Designing a minibinder against Pcc1

A lone phenylalanine, the only one in the target sequence, sits on a strand of transcription factor Pcc1 from an unclassified Candidatus Heimdallarchaeota. That strand and a neighboring helical surface form the site for an 89-residue minibinder. All structures here, and every gain, loss or tie, come from computation rather than measurement.

Target sequence: MISHESSFKMVIECKNSEIAQIISKSLEPENKQVDKNTTISMQVEDHKLIVQLESSSSVSTIRNTIDDIISTISTVESVYKSVKS

Starting binder: MELILKFLDILRDKAEIEQDGNKLIIFYKDFIIEIEKEEEEDEDTWKIIFYNNKNGLKIVEYFKFYRASEEEVLLILKDILKAYEEFFN

Predicted complex (target, then binder):
Amino acid sequence: MISHESSFKMVIECKNSEIAQIISKSLEPENKQVDKNTTISMQVEDHKLIVQLESSSSVSTIRNTIDDIISTISTVESVYKSVKS
Amino acid sequence: MELILKFLDILRDKAEIEQDGNKLIIFYKDFIIEIEKEEEEDEDTWKIIFYNNKNGLKIVEYFKFYRASEEEVLLILKDILKAYEEFFN
């Protein structure tokens, strides 16, 4: 019985659906690299990226995963703005 | 919420703190943190909602921790605050 579990949901408002889709595709390899104790799913709804995690891993491990996702989002948005300017 | 409130006393000169029953709302710089203990008879469930704006991105983070002690939640809160502005060393 796994009684210690955590859920996390992150909603990111992107400037448009194109950026949201790019970020979602950029994160697909990372989703396959997570450990057995963690499940990641992503949905794009219009200009919003919704990331959900379910995990029985330690809080530190979850925070590190979230930080990696946020870092990837920031990088993709910066590159996109750079190309579109 | 005795441990969390004692921790937040350190922040009172830097942050605005509101308490509404089992819910704490913390206003610090450009982010808002909501902490709530769900009072169910035999389940210690904690919810933390973190509203932030990082690098121009509006992000809402929803944390739910099942069967977590207040001490564990306080460690998580410290980690969240540290990650966003090094609120404490």
């Amino acid at each position: 019985m796994i009684s210690h579990e955590s859920s996390f949901k992150m909603v990111i408002e992107c400037k448009n659906s194109e950026i949201a889709q790019i970020i979602s595709k950029s994160l697909e390899p990372e989703n396959k690299q997570v450990d057995k104790n963690t499940t990641i799913s992503m949905q794009v709804e219009d200009h919003k990226l919704i990331v959900q995690l379910e995990s029985s891993s330690s809080v530190s491990t979850i925070r590190n995963t979230i930080d990696d996702i946020i870092s990837t989002i920031s990088t993709v948005e910066s590159v996109y703005k750079s190309v579109k300017s | 919420m005795e441990l969390i409130l004692k921790f937040l006393d350190i922040l009172r000169d830097k942050a605005e703190i509101e308490q509404d029953g089992n819910k704490l709302i913390i206003f610090y710089k450009d982010f808002i943190i909501e902490i709530e203990k769900e009072e169910e008879e035999d389940e210690d469930t904690w919810k933390i909602i973190f509203y932030n704006n990082k690098n121009g991105l509006k992000i809402v983070e929803y944390f739910k921790f099942y069967r977590a002690s207040e001490e564990e939640v306080l460690l998580i809160l410290k980690d969240i605050l540290k990650a966003y502005e090094e609120f404490f060393n």

At the start, the binder's strand 5 pairs with the target strand through backbone hydrogen bonds, while its helix 2 touches the target's Val59. Each round mutates the running best, initially this starting design.

1. F63K and I76V change the binder's Phe63, which packs from strand 5 against the target's Phe8 and Ile66, and Ile76, which meets target Val59 from helix 2. The variant is predicted to bind less favorably than the running best and is dropped. No reliable pose emerges. Burying a charge among nonpolar side chains is probably costly, though the smaller valine may contribute.

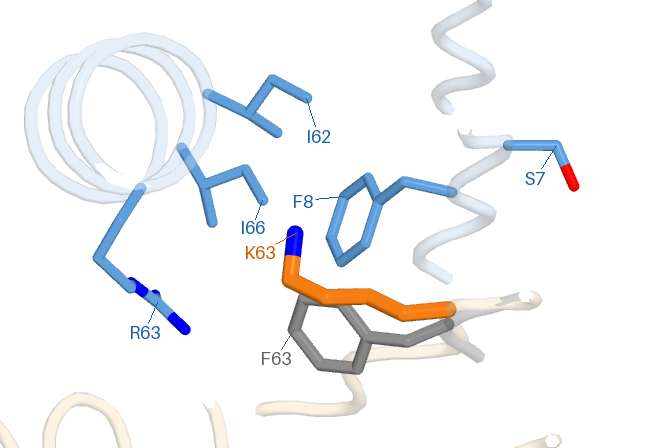
F63K, laid onto the earlier pose, near target Phe8 and Ile66, with the old side chain gray, the new one orange and target residues blue. Each close-up shows one of several predicted models, with close polar atoms joined by dashes; the description keeps to bonds found in a majority of the models.

2. E18S alters the binder's Glu18, on strand 1 without steady target contact, and K64G replaces Lys64, whose backbone pairs with target Ser7. Together they yield a looser predicted binder, which is set aside. Its placement is uncertain. Flexible glycine may weaken the pairing strand, but neither mutation is tested alone.

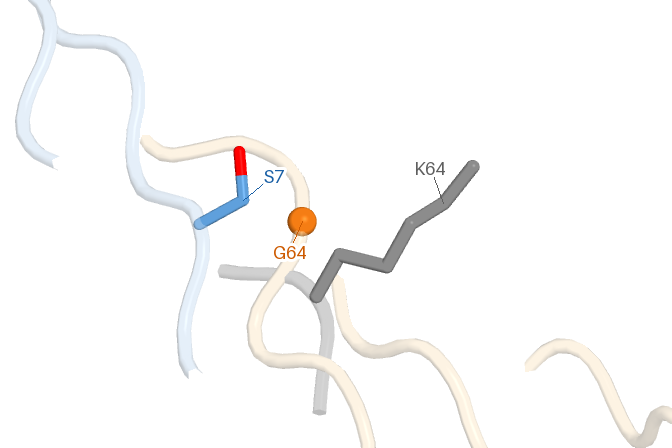
K64G beside target Ser7.

3. Y66P replaces the binder's Tyr66, which packs against target Glu5 and pairs with its backbone. The computed result: no real change in binding, so the running best stays. Proline touches target Glu5 and Ser6 but has no amide hydrogen to donate. New contacts elsewhere, including binder Tyr84 with target Ile70, may offset the lost pairing.

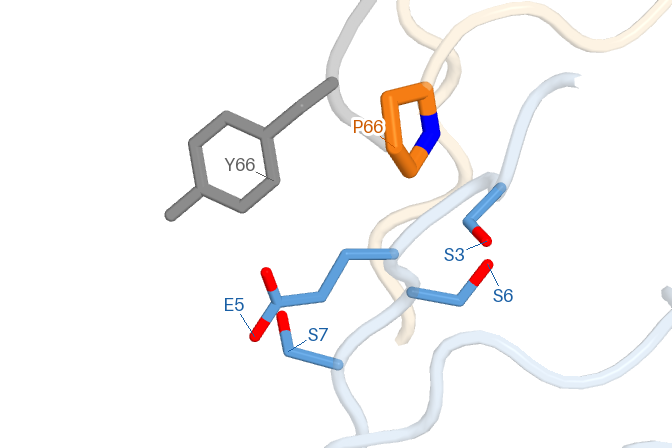
Y66P with target Glu5, Ser6 and Ser7.

4. K64F puts a ring where the binder's Lys64 pairs with target Ser7. Relative to the running best, it is predicted to bind about the same and is not kept. The ring only grazes target Ser7 and Phe8. The pose shifts, apparently trading backbone bonds to target Val11 and Glu13 for more packing by helix 2.

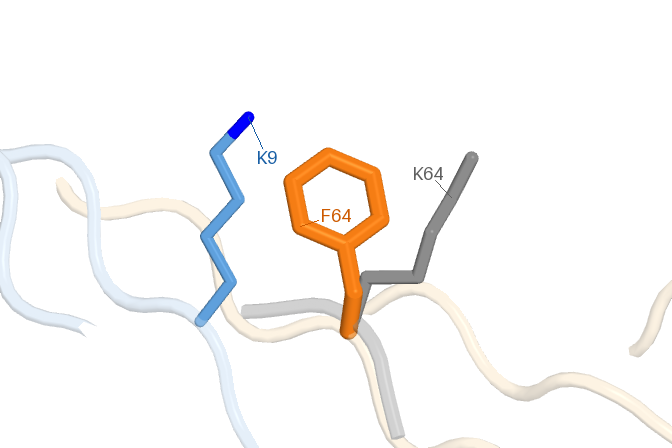
K64F near target Lys9, with the old binder laid onto the new pose.

5. K64E and Y66H change the binder residues paired with target Ser7 and Glu5. The modelled variant binds about as favorably as the running best, which stands. Glu64 hardly reaches target Ser7 and His66 finds no steady partner, but helix 2 gains packing on target Arg63 and Ile70, perhaps compensating.

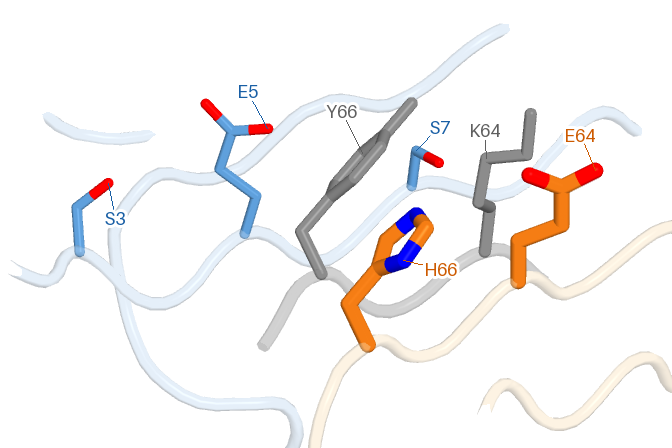
Y66H and K64E with target Ser3, Glu5 and Ser7.

6. E61F replaces the binder's Glu61, which lies on strand 5 against target Phe8 and Met10. It yields a predicted equivalent of the running best and is not adopted. The ring reaches target Met10 and Ile70, but its position no longer packs on Phe8, and binder Ile59 leaves Met10. The gains and losses seem to cancel.

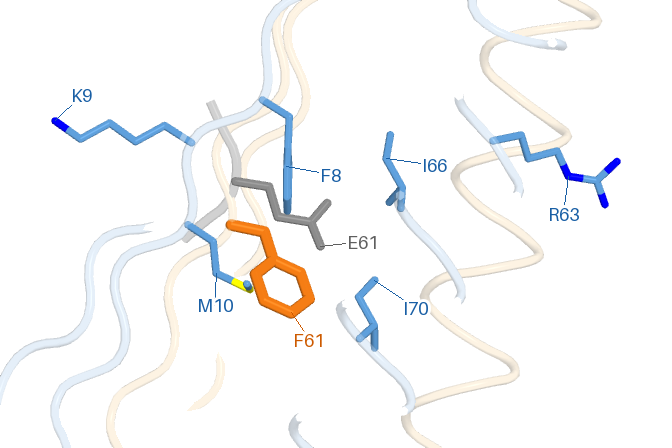
E61F among target Phe8, Met10 and Ile70.

7. F63Y adds a hydroxyl to the binder ring resting on target Phe8 and Ile66. The prediction: a better binder, and the new running best. Tyr63 keeps both partners, while binder Tyr84 and Phe87 gain contacts with target Ile70 and Ser71. No hydrogen bond appears for the hydroxyl, so the benefit may come from a subtle reseating of helix 2.

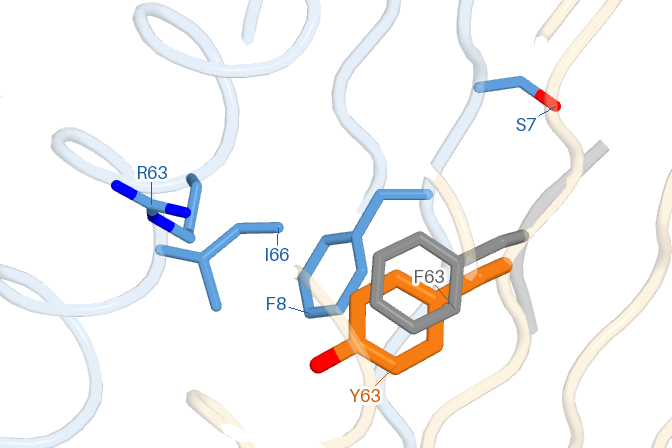
F63Y with target Phe8, Arg63 and Ile66.

8. E61V, E72D and Y84R change the binder's Glu61, against target Phe8 and Met10, and two helix 2 residues: Glu72, brushing target His4, and Tyr84, on target Ile70. The combination is expected to bind worse than the running best and is discarded. In a shifted pose, Val61 retains only Met10, Asp72 meets target Val59, and Arg84 has no lasting contact. Reduced coverage of Phe8 and Ile70 is a plausible cause.

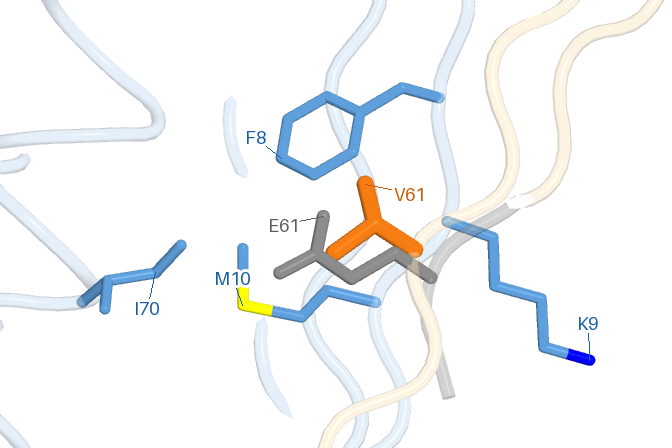
E61V with target Phe8, Met10 and Ile70.

9. I59Y enlarges the binder's Ile59, packed from strand 5 on target Met10 and Ile12, while D79Q neutralizes Asp79, which forms a salt bridge from helix 2 to target Arg63. This variant is computed to bind less favorably, leaving the running best in place. The complex cannot be placed with confidence. Crowding, the lost charge pair, or both could be responsible.

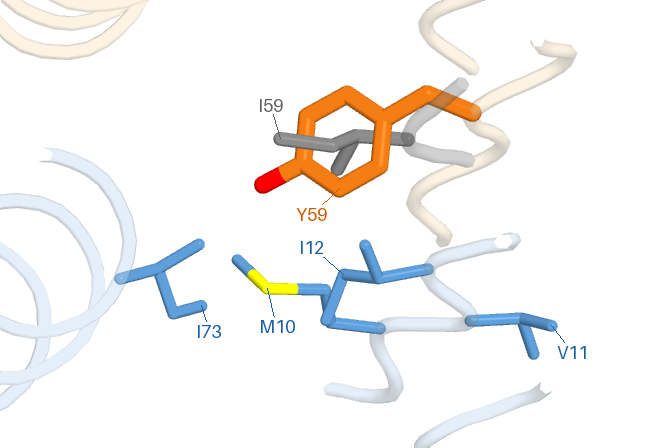
I59Y near target Met10, Ile12 and Ile73.

10. G56D gives a side chain to the binder's loop residue Gly56, which only skims target Glu13 and Lys15. Applied to this binder, it yields tighter predicted binding and is carried forward. Asp56 forms a salt bridge with target Lys15 and a backbone hydrogen bond to target Glu77, which binder Asn55 now also bonds. Complementary charge probably helps secure the loop.

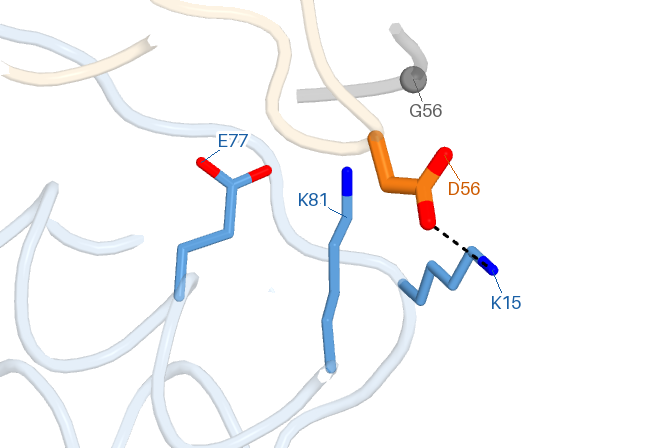
G56D with target Lys15, Glu77 and Lys81.

11. E61L and F65L place leucines on strand 5, where the binder's Glu61 touches target Phe8 and Met10, and Phe65 touches target Ser6. The computed outcome: a better binder, so both are kept. Leu61 holds both partners without bringing a charge to this nonpolar patch. Leu65 barely meets Ser6, but binder Tyr66 gains hydrogen bonds to target His4 and Ser6, while the loop's Asn55 and Leu57 release target Glu77. Either mutation could account for the gain.

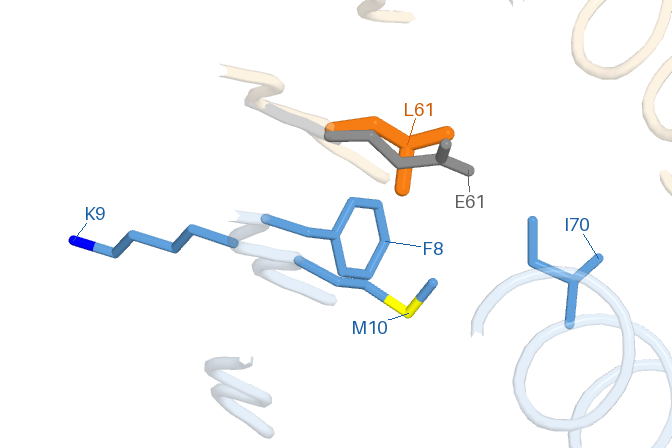
E61L with target Phe8, Met10 and Ile70.

12. K6S, V60T and F87Y change the binder's Lys6, on helix 1 without steady target contact, Val60, paired with target Val11, and Phe87, on target Ile73. Relative to the running best, the trio is predicted to bind better and takes its place. Binder Ser6 remains uninvolved and Thr60 preserves the pairing. Tyr87 spreads over target Ile70, Ser71 and Ser74, and binder Phe88 joins it on Ile70. Tyrosine plausibly suits this partly polar surface, though its effect is not isolated.

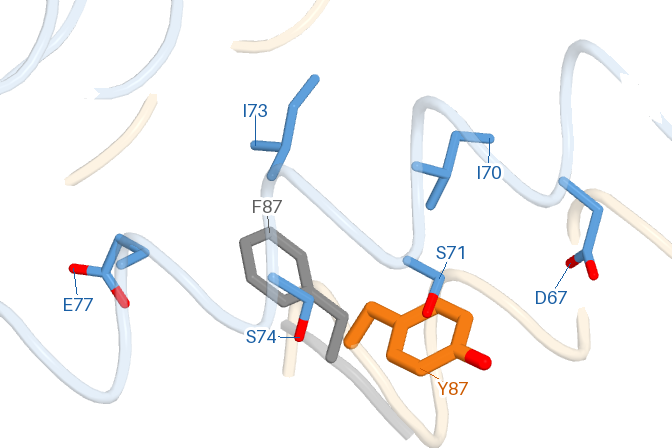
F87Y with target Ile70, Ser71, Ile73 and Ser74.

13. Y62N replaces the binder's Tyr62, which both pairs with and packs against target Lys9, while E72F replaces Glu72, now resting on target Val59. The variant is predicted to bind far less favorably and is rejected. It has no dependable pose. Asparagine is a poor strand former and offers the lysine less surface, while a bulky ring at 72 may also interfere.

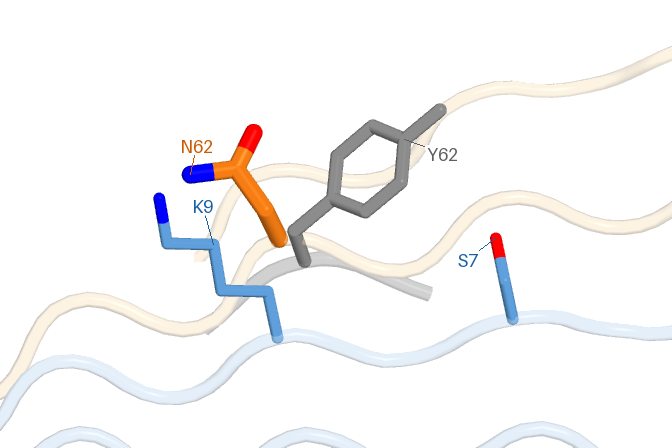
Y62N with target Ser7 and Lys9.

14. I59W enlarges the binder's Ile59, currently packed on target Ile12. It yields a much looser predicted binder and is not retained. Tryptophan keeps Ile12, reaches target Ile73 and hydrogen-bonds to target Glu77. Farther along the strand, however, binder Tyr63 loses target Ile66 and binder Tyr66 loses target His4. The large ring may pry the strand out of position.

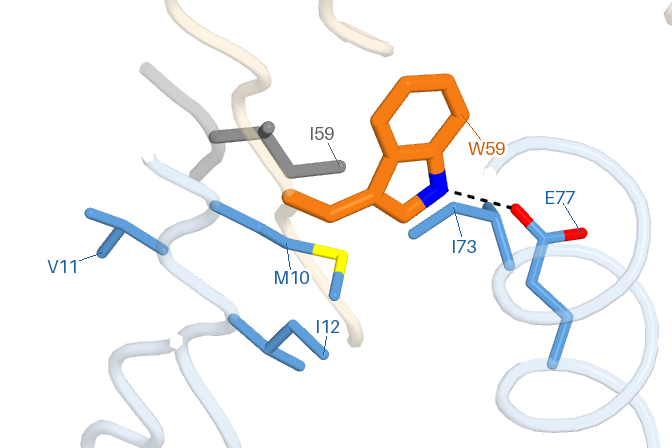
I59W among target Ile12, Ile73 and Glu77.

15. Y63L removes the binder's ring from target Phe8 and Ile66. The prediction: a far worse binder, so Tyr63 stays. Leucine makes only glancing contact with target Ser7, Phe8 and Ile62, and binder Tyr66 loses its hydrogen bond to target His4. Nonpolar character alone seems insufficient here without the reach and flat face of a ring.

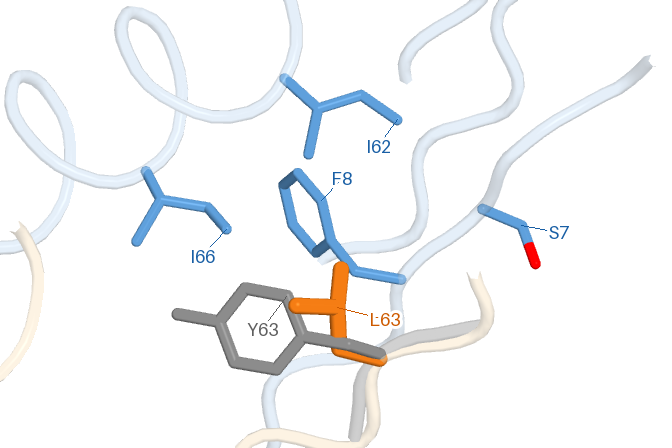
Y63L with target Phe8, Ile62 and Ile66.

16. E72L makes the binder's Glu72, against target Val59, nonpolar. It is expected to bind much worse than the running best and is dropped. Leucine still packs on Val59, so the local contact does not explain the decline. Losses elsewhere, of binder Tyr66 from target His4 and binder Leu57 from target Ile12, suggest a wider disturbance.

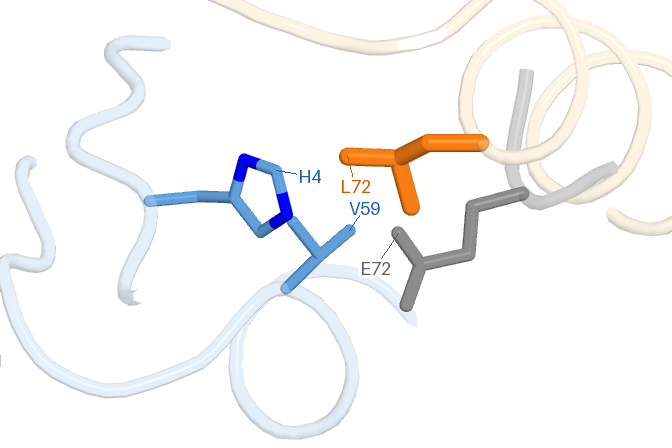
E72L with target His4 and Val59.

The overall best is the round 12 design, carrying K6S, G56D, V60T, E61L, F63Y, F65L and F87Y. It has a confidently modelled interface and is predicted to bind far better than the start.

Final binder: MELILSFLDILRDKAEIEQDGNKLIIFYKDFIIEIEKEEEEDEDTWKIIFYNNKNDLKITLYYKLYRASEEEVLLILKDILKAYEEYFN

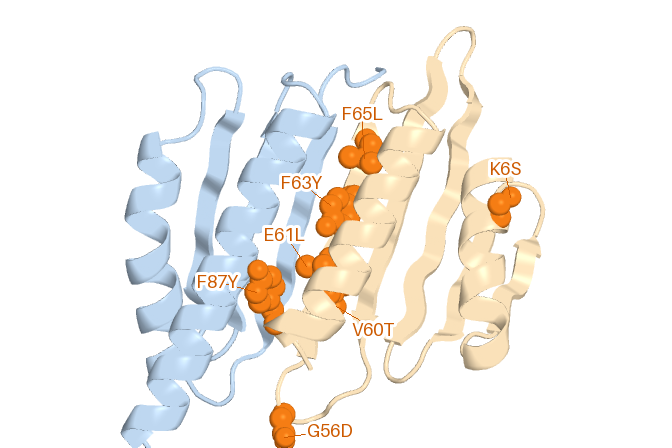
The final complex, with the target pale blue, the binder pale orange and side chains that differ from the start as orange spheres.

The predictions favor a binder strand whose backbone pairs with the target's Ser7, Lys9, Val11 and Glu13. Along it, they favor an aromatic ring at binder position 63, preferably tyrosine, over target Phe8 and Ile66, and a compact isoleucine at 59 against target Ile12. Leucine at 61, over target Phe8 and Met10, and tyrosines at 62 and 66, beside target Lys9 and His4, complete the best strand. Aspartate helps at loop position 56, although its salt bridge is not among the final model's contacts.

On helix 2, the favored design sets Glu72 and Ile76 against target Val59, Asp79 against target Arg63, and Tyr87 and Phe88 over target Ile70. The predictions argue most clearly against tryptophan at binder position 59 and leucine at 63 or 72. With less certainty, since each came with another mutation, they also discourage tyrosine at 59, asparagine at 62, lysine at 63, glycine at 64, phenylalanine at 72 and losing the charge at 79.